Engineer: The target is an Rrf2 family transcriptional regulator from Actinomycetota.

Target sequence: MRLSARSEYGLLALIDMASAQDGRPLVTRDLAESRGIPSAFLEQLLADLRRAGLVRATRGPHGGFALARTAEEITALEIIEALEGPIAPSVCAPDACGREEGCAAASVWGDVSGAVRGALSGFTLARLAEEQTRLDRAPLTCSTRRSE

Starting minibinder: SDREEAERLMELFREEFEVFVDAYENGASDDDLRALGNTVFLYFMRFEDIAINDPDLAGLYDEMEAAFREFLAVYKDYIRDNN

Predicted structure:
Amino acid sequence: MRLSARSEYGLLALIDMASAQDGRPLVTRDLAESRGIPSAFLEQLLADLRRAGLVRATRGPHGGFALARTAEEITALEIIEALEGPIAPSVCAPDACGREEGCAAASVWGDVSGAVRGALSGFTLARLAEEQTRLDRAPLTCSTRRSE
Amino acid sequence: SDREEAERLMELFREEFEVFVDAYENGASDDDLRALGNTVFLYFMRFEDIAINDPDLAGLYDEMEAAFREFLAVYKDYIRDNN
């Protein structure tokens, strides 16, 4: 499974919102600058996340974007499916493959897809935000960052 | 074809990236630099929509993703220098 740049930065935006004190809306411009990305990129991500019901827009001088639900209620499965599309059983689904009964490859892929969905359902955005905070405090001599 | 459009978008991306770098090095305004950066991003997004799930374009996608990360590194430097 290939994680798009859209998905990578969409996840980081959600983590930033989860880390916001008291669920305070984050201004799009500030969020884009903090992440070093163009505003149009972030605006597209936020539109996708809003469409998925993960974020909400707030108007006014204290407006911006915030989580639509608590970080404890949002699962990693919901986030990945909002950004990458459904983690479907496979391209070997009955309608795509044309077989009348299960294919051994489709059965294996179904089991793998189910395991992936199960694992992602077990993680909340709150836990992802906690893990990111822990990784960001890692010493320089023991880097945990992929970009390093 | 999808390959032809993806390759066209790569060329447009690279050209606009060069324009961004030149403008940045020559002290263009923030409004100009942000507009150029938005254009670079939009070419990448259109490319991604075509190529991300096409196995025939996987190698082209890897090349473009690397170029996009290079752009984001340069863009991050611009943001840092102006904060």

Analyst: Every structure and binding effect here is a computer prediction, not a measurement.

Engineer: What does the first step, Arg69His/Tyr75Asp in helix 3, do?

Analyst: Predicted binding is far weaker, and no reliable pose emerges. In the parent sequence, Arg69 forms a salt bridge with target Glu8, and Tyr75 lies against the target's Gly36, Ile37 and Pro38 loop. Histidine is shorter and mostly neutral, while aspartate replaces a broad ring with a small charge, so either could be responsible.

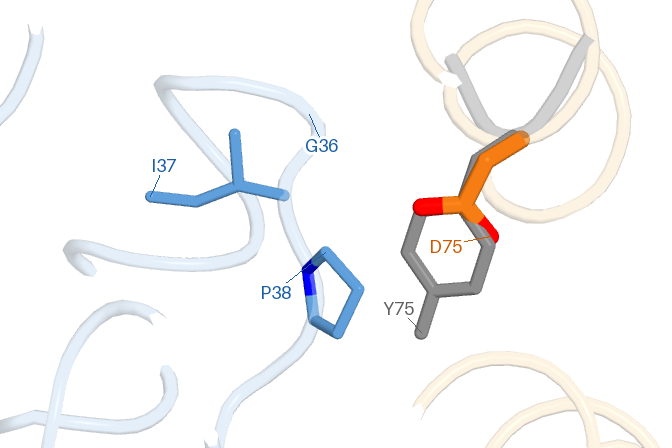
Tyr75Asp laid onto the parent pose near target Gly36, Ile37 and Pro38, with the old side chain gray, the new one orange and target residues blue. Each close-up shows one of several predicted models, with close polar atoms joined by dashes; the text follows the consensus of the predictions, so the two can differ.

Engineer: And Leu72Ile, in the same helix?

Analyst: Computed binding stays about the same. Leu72 rests against target Tyr9, whereas isoleucine only grazes Tyr9 and Gly36. Binder Glu48 gains packing with target Ala5, which may compensate. Leucine stays.

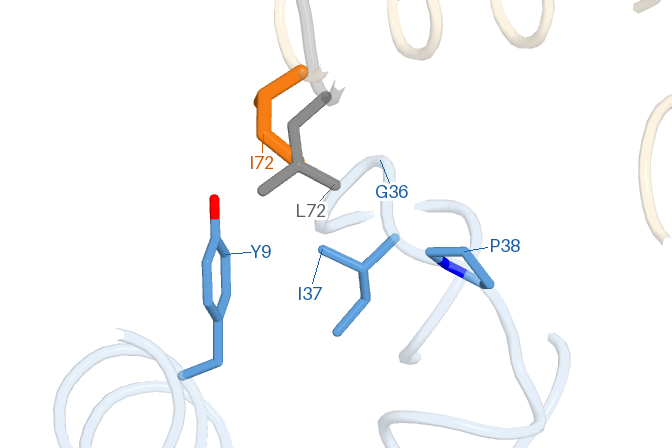
Leu72Ile beside target Tyr9, Gly36, Ile37 and Pro38.

Engineer: What about Asn82Ser, near the binder's C-terminus?

Analyst: It is predicted to make little difference and is not kept. Neither side chain has a lasting target contact, though binder Met45 loses its packing with target Arg6.

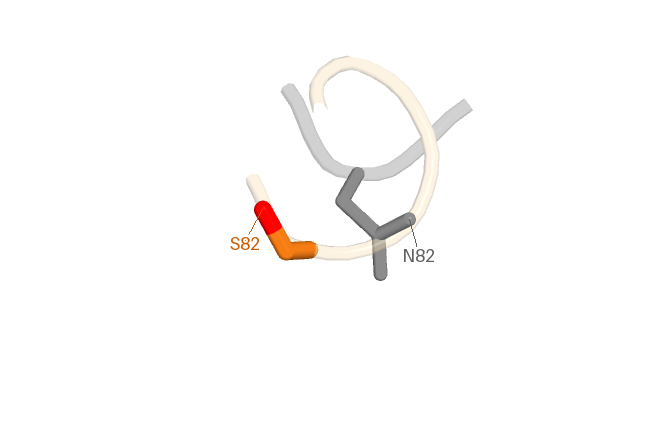
Asn82Ser, with no target residue close enough to draw.

Engineer: How does Phe71Met in helix 3 fare?

Analyst: Predicted binding is essentially unchanged, so phenylalanine remains. Its ring sits against target Pro38, and flexible methionine fails to hold that contact, which suggests the contact contributes little here.

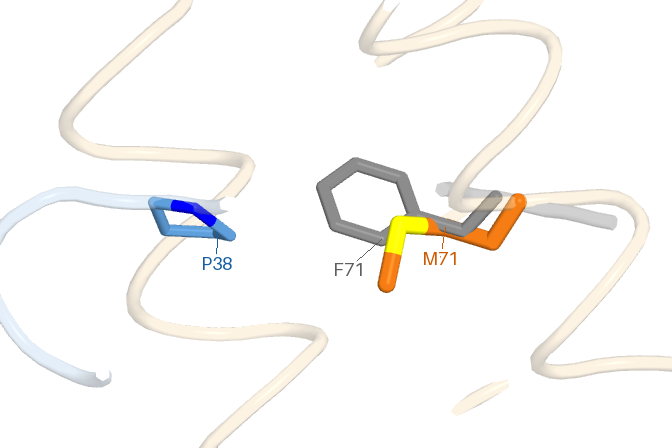
Phe71Met next to target Pro38.

Engineer: Next is Phe41Trp/Leu72Tyr, spanning helices 2 and 3.

Analyst: That variant is expected to be a weaker binder, and its placement is uncertain. Binder Phe41 originally meets target Pro38 and the target's own Phe41, while Leu72 meets target Tyr9. Both replacements are larger and could crowd this surface, but their effects cannot be separated.

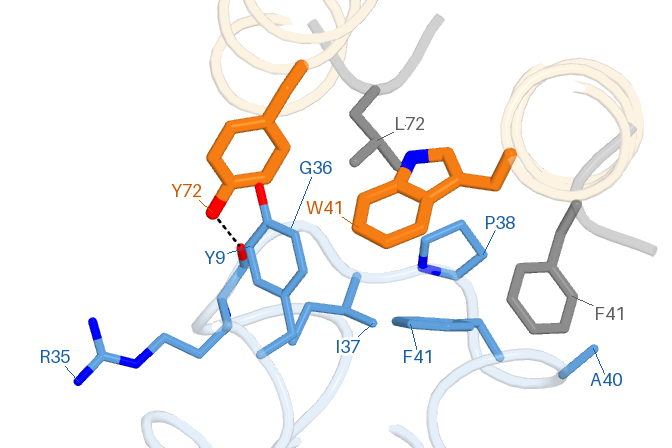
Phe41Trp/Leu72Tyr with nearby target residues including Tyr9, Pro38 and Phe41.

Engineer: What happens with Arg69Lys?

Analyst: Computed binding holds roughly level. Lysine gives up the salt bridge with target Glu8 and merely brushes target Arg146. Keeping a long, positive side chain may be enough in this pose. The parent sequence retains arginine.

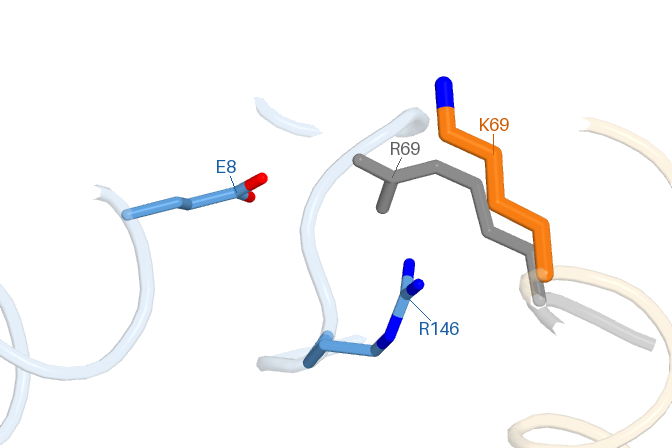
Arg69Lys with target Glu8 and Arg146.

Engineer: And Glu65Asp in helix 3?

Analyst: This edit is predicted to strengthen binding and enters the parent sequence. Glu65 only skims target Arg2, but the shorter aspartate nestles against target Ser4 and hydrogen-bonds to the backbone of Ala5. Backbone NH groups at the start of a helix are good partners for a carboxylate, which may explain the gain.

The pose also moves. Binder Phe41 and Met45 now reach target Gln44, the former leaving target Pro38 and the latter leaving target Arg6 and Phe41. Binder Arg69 comes close to the similarly charged target Arg2.

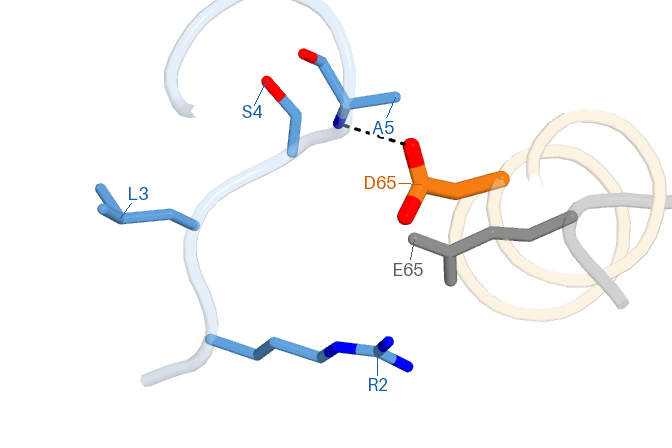
Glu65Asp beside target Arg2, Leu3, Ser4 and Ala5.

Engineer: What comes of Lys76Glu/Asn83Gln, in helix 3 and the tail?

Analyst: Predicted binding is much stronger, and both edits are carried forward. Lys76 leans on target Gly36, which glutamate only grazes, while residue 83 brushes target Glu33 before and after. These contacts do not explain the gain, and neither edit can take the credit alone.

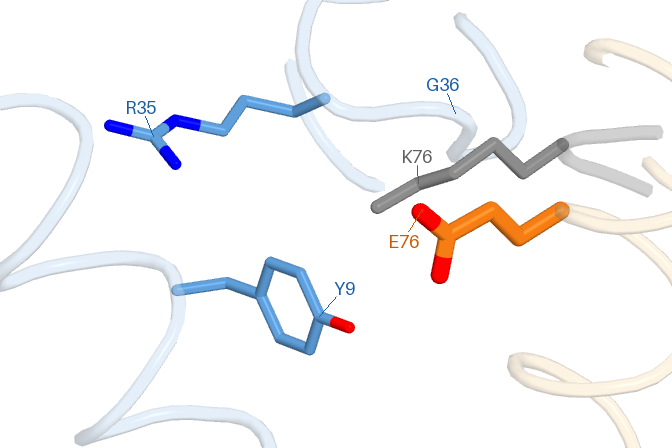
Lys76Glu near target Tyr9, Arg35 and Gly36.

Engineer: How about Ile52Arg in helix 2?

Analyst: Computed binding goes down, so isoleucine stays. In the current pose it lies along target Arg6. Arginine keeps that packing and adds a salt bridge with target Asp48, but sets its positive charge beside that of Arg6. The binder shifts, Arg34 loses its salt bridge with target Glu33, and Asn38 lets go of target Ala40. Repulsion and those losses probably outweigh the new pairing.

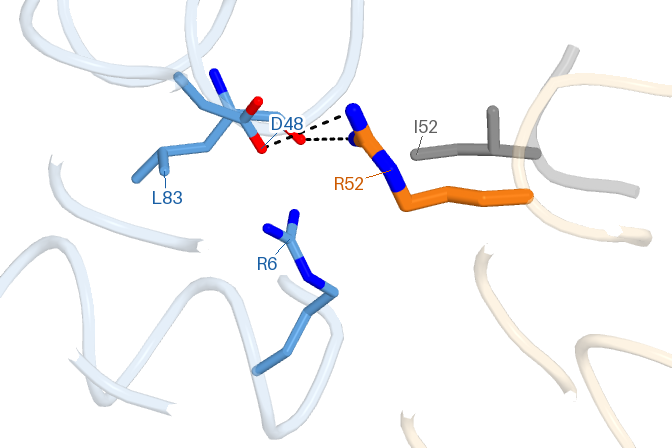
Ile52Arg with target Arg6, Asp48 and Leu83.

Engineer: What does Leu72Trp do?

Analyst: It is expected to be a far weaker binder, with no dependable pose. Binder Leu72 now fits among target Tyr9, Ile37 and Phe41, and tryptophan is likely too bulky for that hydrophobic space.

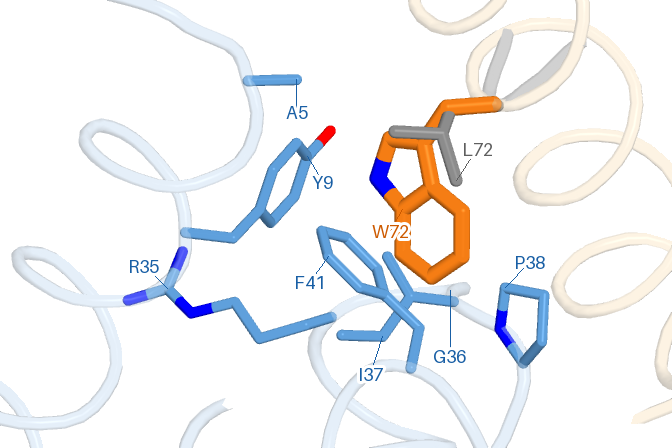
Leu72Trp laid onto the parent pose, among target residues including Tyr9, Ile37 and Phe41.

Engineer: And Glu76Asp?

Analyst: Predicted binding hardly moves. Aspartate keeps the charge and sits more snugly against target Gly36, while binder Arg34 comes near the like charge of target Arg29. With no net benefit, glutamate is retained.

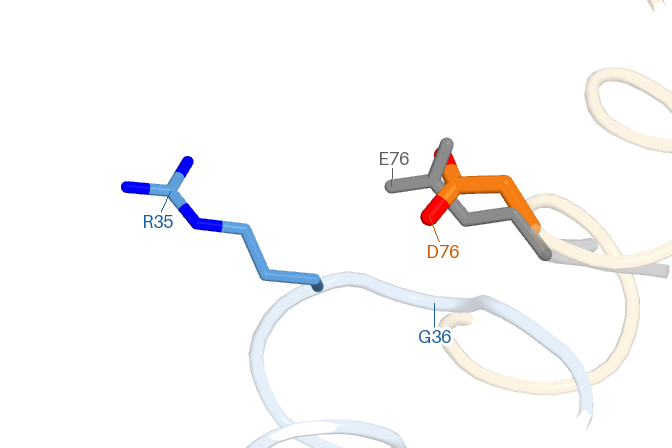
Glu76Asp beside target Arg35 and Gly36.

Engineer: What about Asp62Phe/Arg69Ala, both in helix 3?

Analyst: The pair is predicted to weaken binding sharply, leaving the pose unresolved. Asp62 has no persistent target contact in the parent sequence. Arg69, however, hydrogen-bonds to the backbone of target Leu3 and Ser4, rests on Ala5 and pairs with Glu8. Alanine cannot replace that network, a plausible cause, although the new phenylalanine may also contribute.

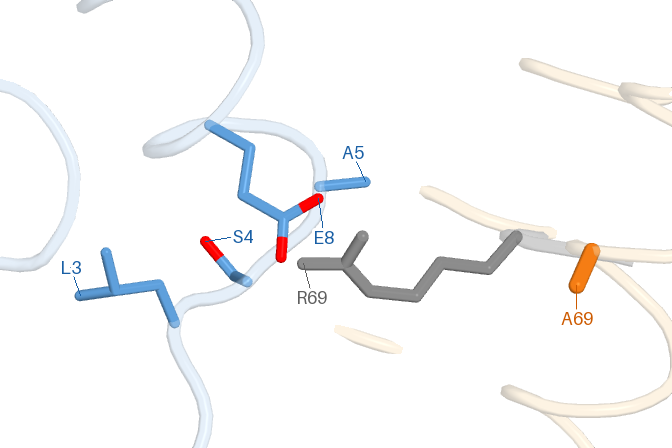
Arg69Ala with target Leu3, Ser4, Ala5 and Glu8.

Engineer: How does Arg69Tyr/Arg80Tyr compare?

Analyst: Predicted binding is weaker, and both arginines stay. Tyr69 lies against target Arg2, Ser4, Ala5 and Glu8, with hydrogen bonds to Glu8 and the nearby backbone, but it cannot form the salt bridge. Residue 80 bonds to the backbone of target Ser34 either way. Lost positive charge at either site may be the cost, and wider contact does not make up for it.

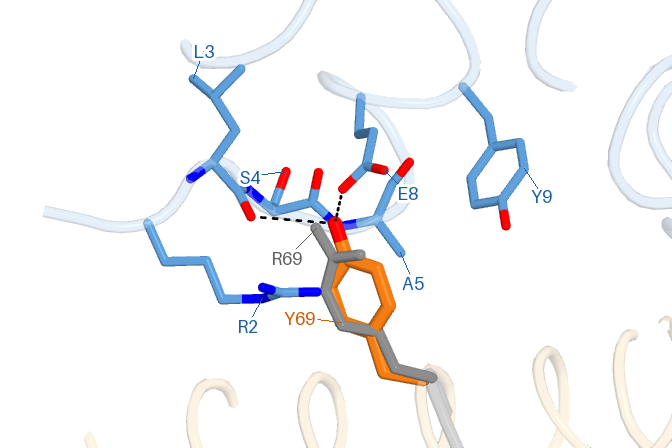
Arg69Tyr with target residues including Arg2, Ser4, Ala5 and Glu8.

Engineer: And Leu72Val?

Analyst: Computed binding goes down, and leucine remains. Valine only just reaches target Tyr9 and loses Ile37 and Phe41. The pose shifts, with binder Phe41 sliding from target Ala40 and Gln44 to Ile37 and Pro38. Valine seems too small to fill the space.

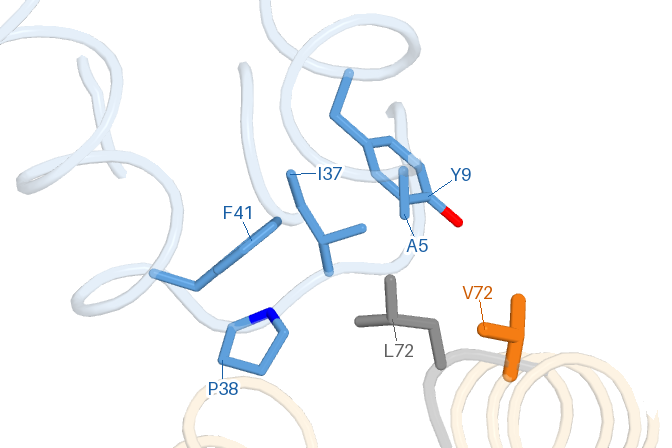
Leu72Val among target Ala5, Tyr9, Ile37, Pro38 and Phe41.

Engineer: What is the effect of Met45Asn in helix 2?

Analyst: The variant is expected to be a stronger binder and becomes the parent sequence. Both side chains lie against target Gln44, so the contacts offer no clear explanation. A compact amide may suit this polar neighbor better than a long hydrophobic chain does.

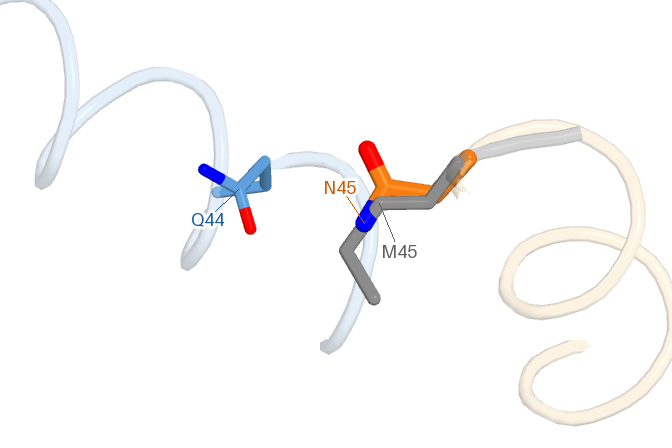
Met45Asn next to target Gln44.

Engineer: What happens with Glu76Lys?

Analyst: Predicted binding is about the same, so glutamate stays. Where glutamate skims target Gly36, lysine settles against it and Tyr9, also hydrogen-bonding to the tyrosine. Since restoring lysine makes so little difference, the earlier joint gain may owe something to Gln83, though the background has since changed.

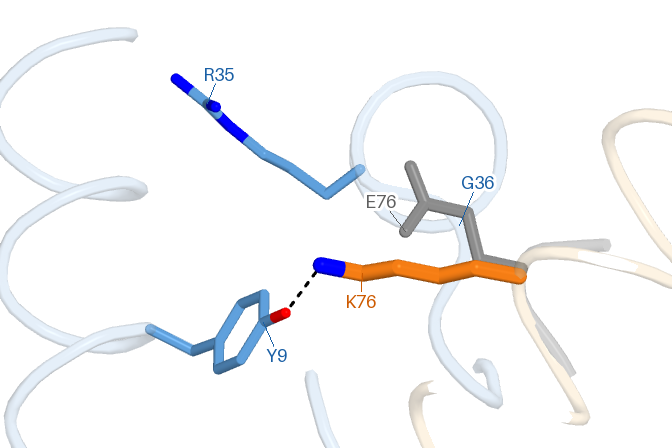
Glu76Lys near target Tyr9, Arg35 and Gly36.

Engineer: And Asn45Thr?

Analyst: Computed binding drops steeply, and asparagine is kept. Threonine loses touch with target Gln44. Although binder Glu76 moves against target Gly36, Arg34 loses its salt bridge with target Glu33, and Asn38 its hydrogen bonds to target Ser39. Polarity alone seems insufficient: asparagine and methionine both reach Gln44, while short, branched threonine does not.

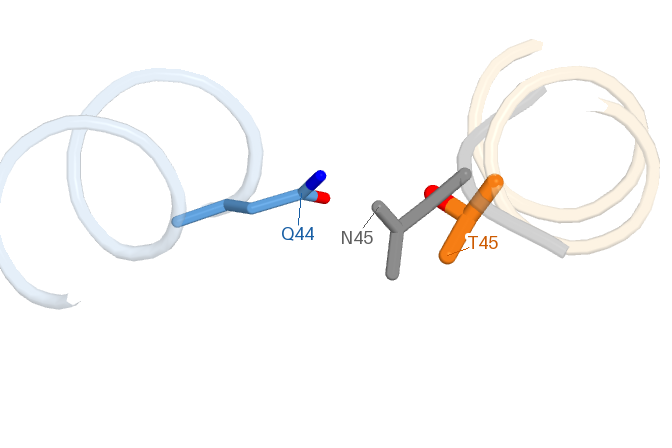
Asn45Thr next to target Gln44.

Engineer: How about Tyr24Leu in helix 1?

Analyst: No real change in binding is predicted. Neither residue engages the target steadily, and the edit is not adopted.

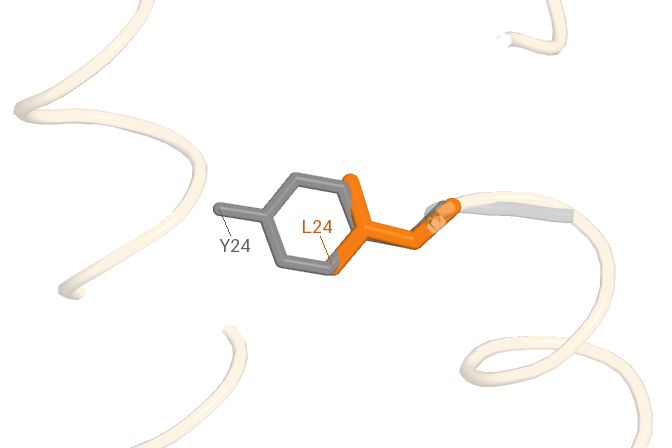
Tyr24Leu, with no target residue within drawing range.

Engineer: What does Phe41Tyr do?

Analyst: Predicted binding remains comparable. Either ring lies against target Ala40, Phe41 and Gln44, so the hydroxyl appears tolerated, although binder Asn45 loses its contact with Gln44. Phenylalanine stays.

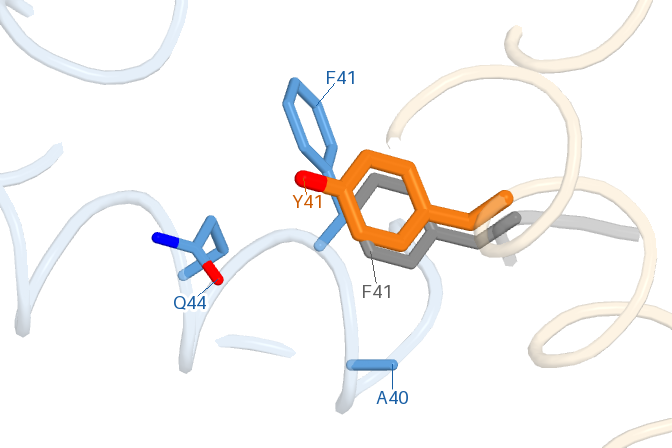
Phe41Tyr with target Ala40, Phe41 and Gln44.

Engineer: Which design comes out best overall?

Analyst: The one carrying Met45Asn/Glu65Asp/Lys76Glu/Asn83Gln. It is expected to be a far stronger binder than the starting design, and its interface is modelled with confidence.

Final sequence: SDREEAERLMELFREEFEVFVDAYENGASDDDLRALGNTVFLYFNRFEDIAINDPDLAGLYDEMDAAFREFLAVYEDYIRDNQ

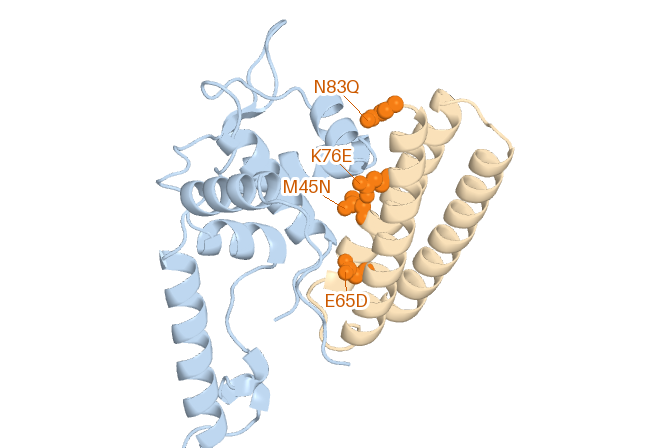
The final complex, with the target pale blue, the binder pale orange and side chains that differ from the start as orange spheres.

Engineer: So what does this target want from a binder?

Analyst: The predictions favor an interface built on helices 2 and 3. In helix 3, they favor a short acid at 65 for the backbone of target Ala5, and a long, positive residue at 69 near target Glu8, though the evidence against neutral residues there comes from paired edits. Position 72 suits a leucine-sized hydrophobe among target Tyr9, Ile37 and Phe41. Beside it, binder Phe68 covers target Ala5 and Phe41, and Tyr75 covers the Gly36 to Pro38 loop.

In helix 2, they favor phenylalanine or tyrosine at 41 and asparagine at 45, facing target Gln44. Binder Glu48 and Ile52 meet target Arg6 with an opposite charge and a nonpolar surface. Binder Arg34 pairs with target Glu33, and Asn38 bonds to target Ser39 and Ala40, contacts that slip in some variants predicted to be weaker.

Glu76 and Gln83 are favored together, although 76 also accepts aspartate or lysine, and positions 24, 71 and 82 tolerate the edits tried. The predictions argue against tryptophan or valine at 72, threonine at 45, and arginine at 52, where its charge confronts target Arg6.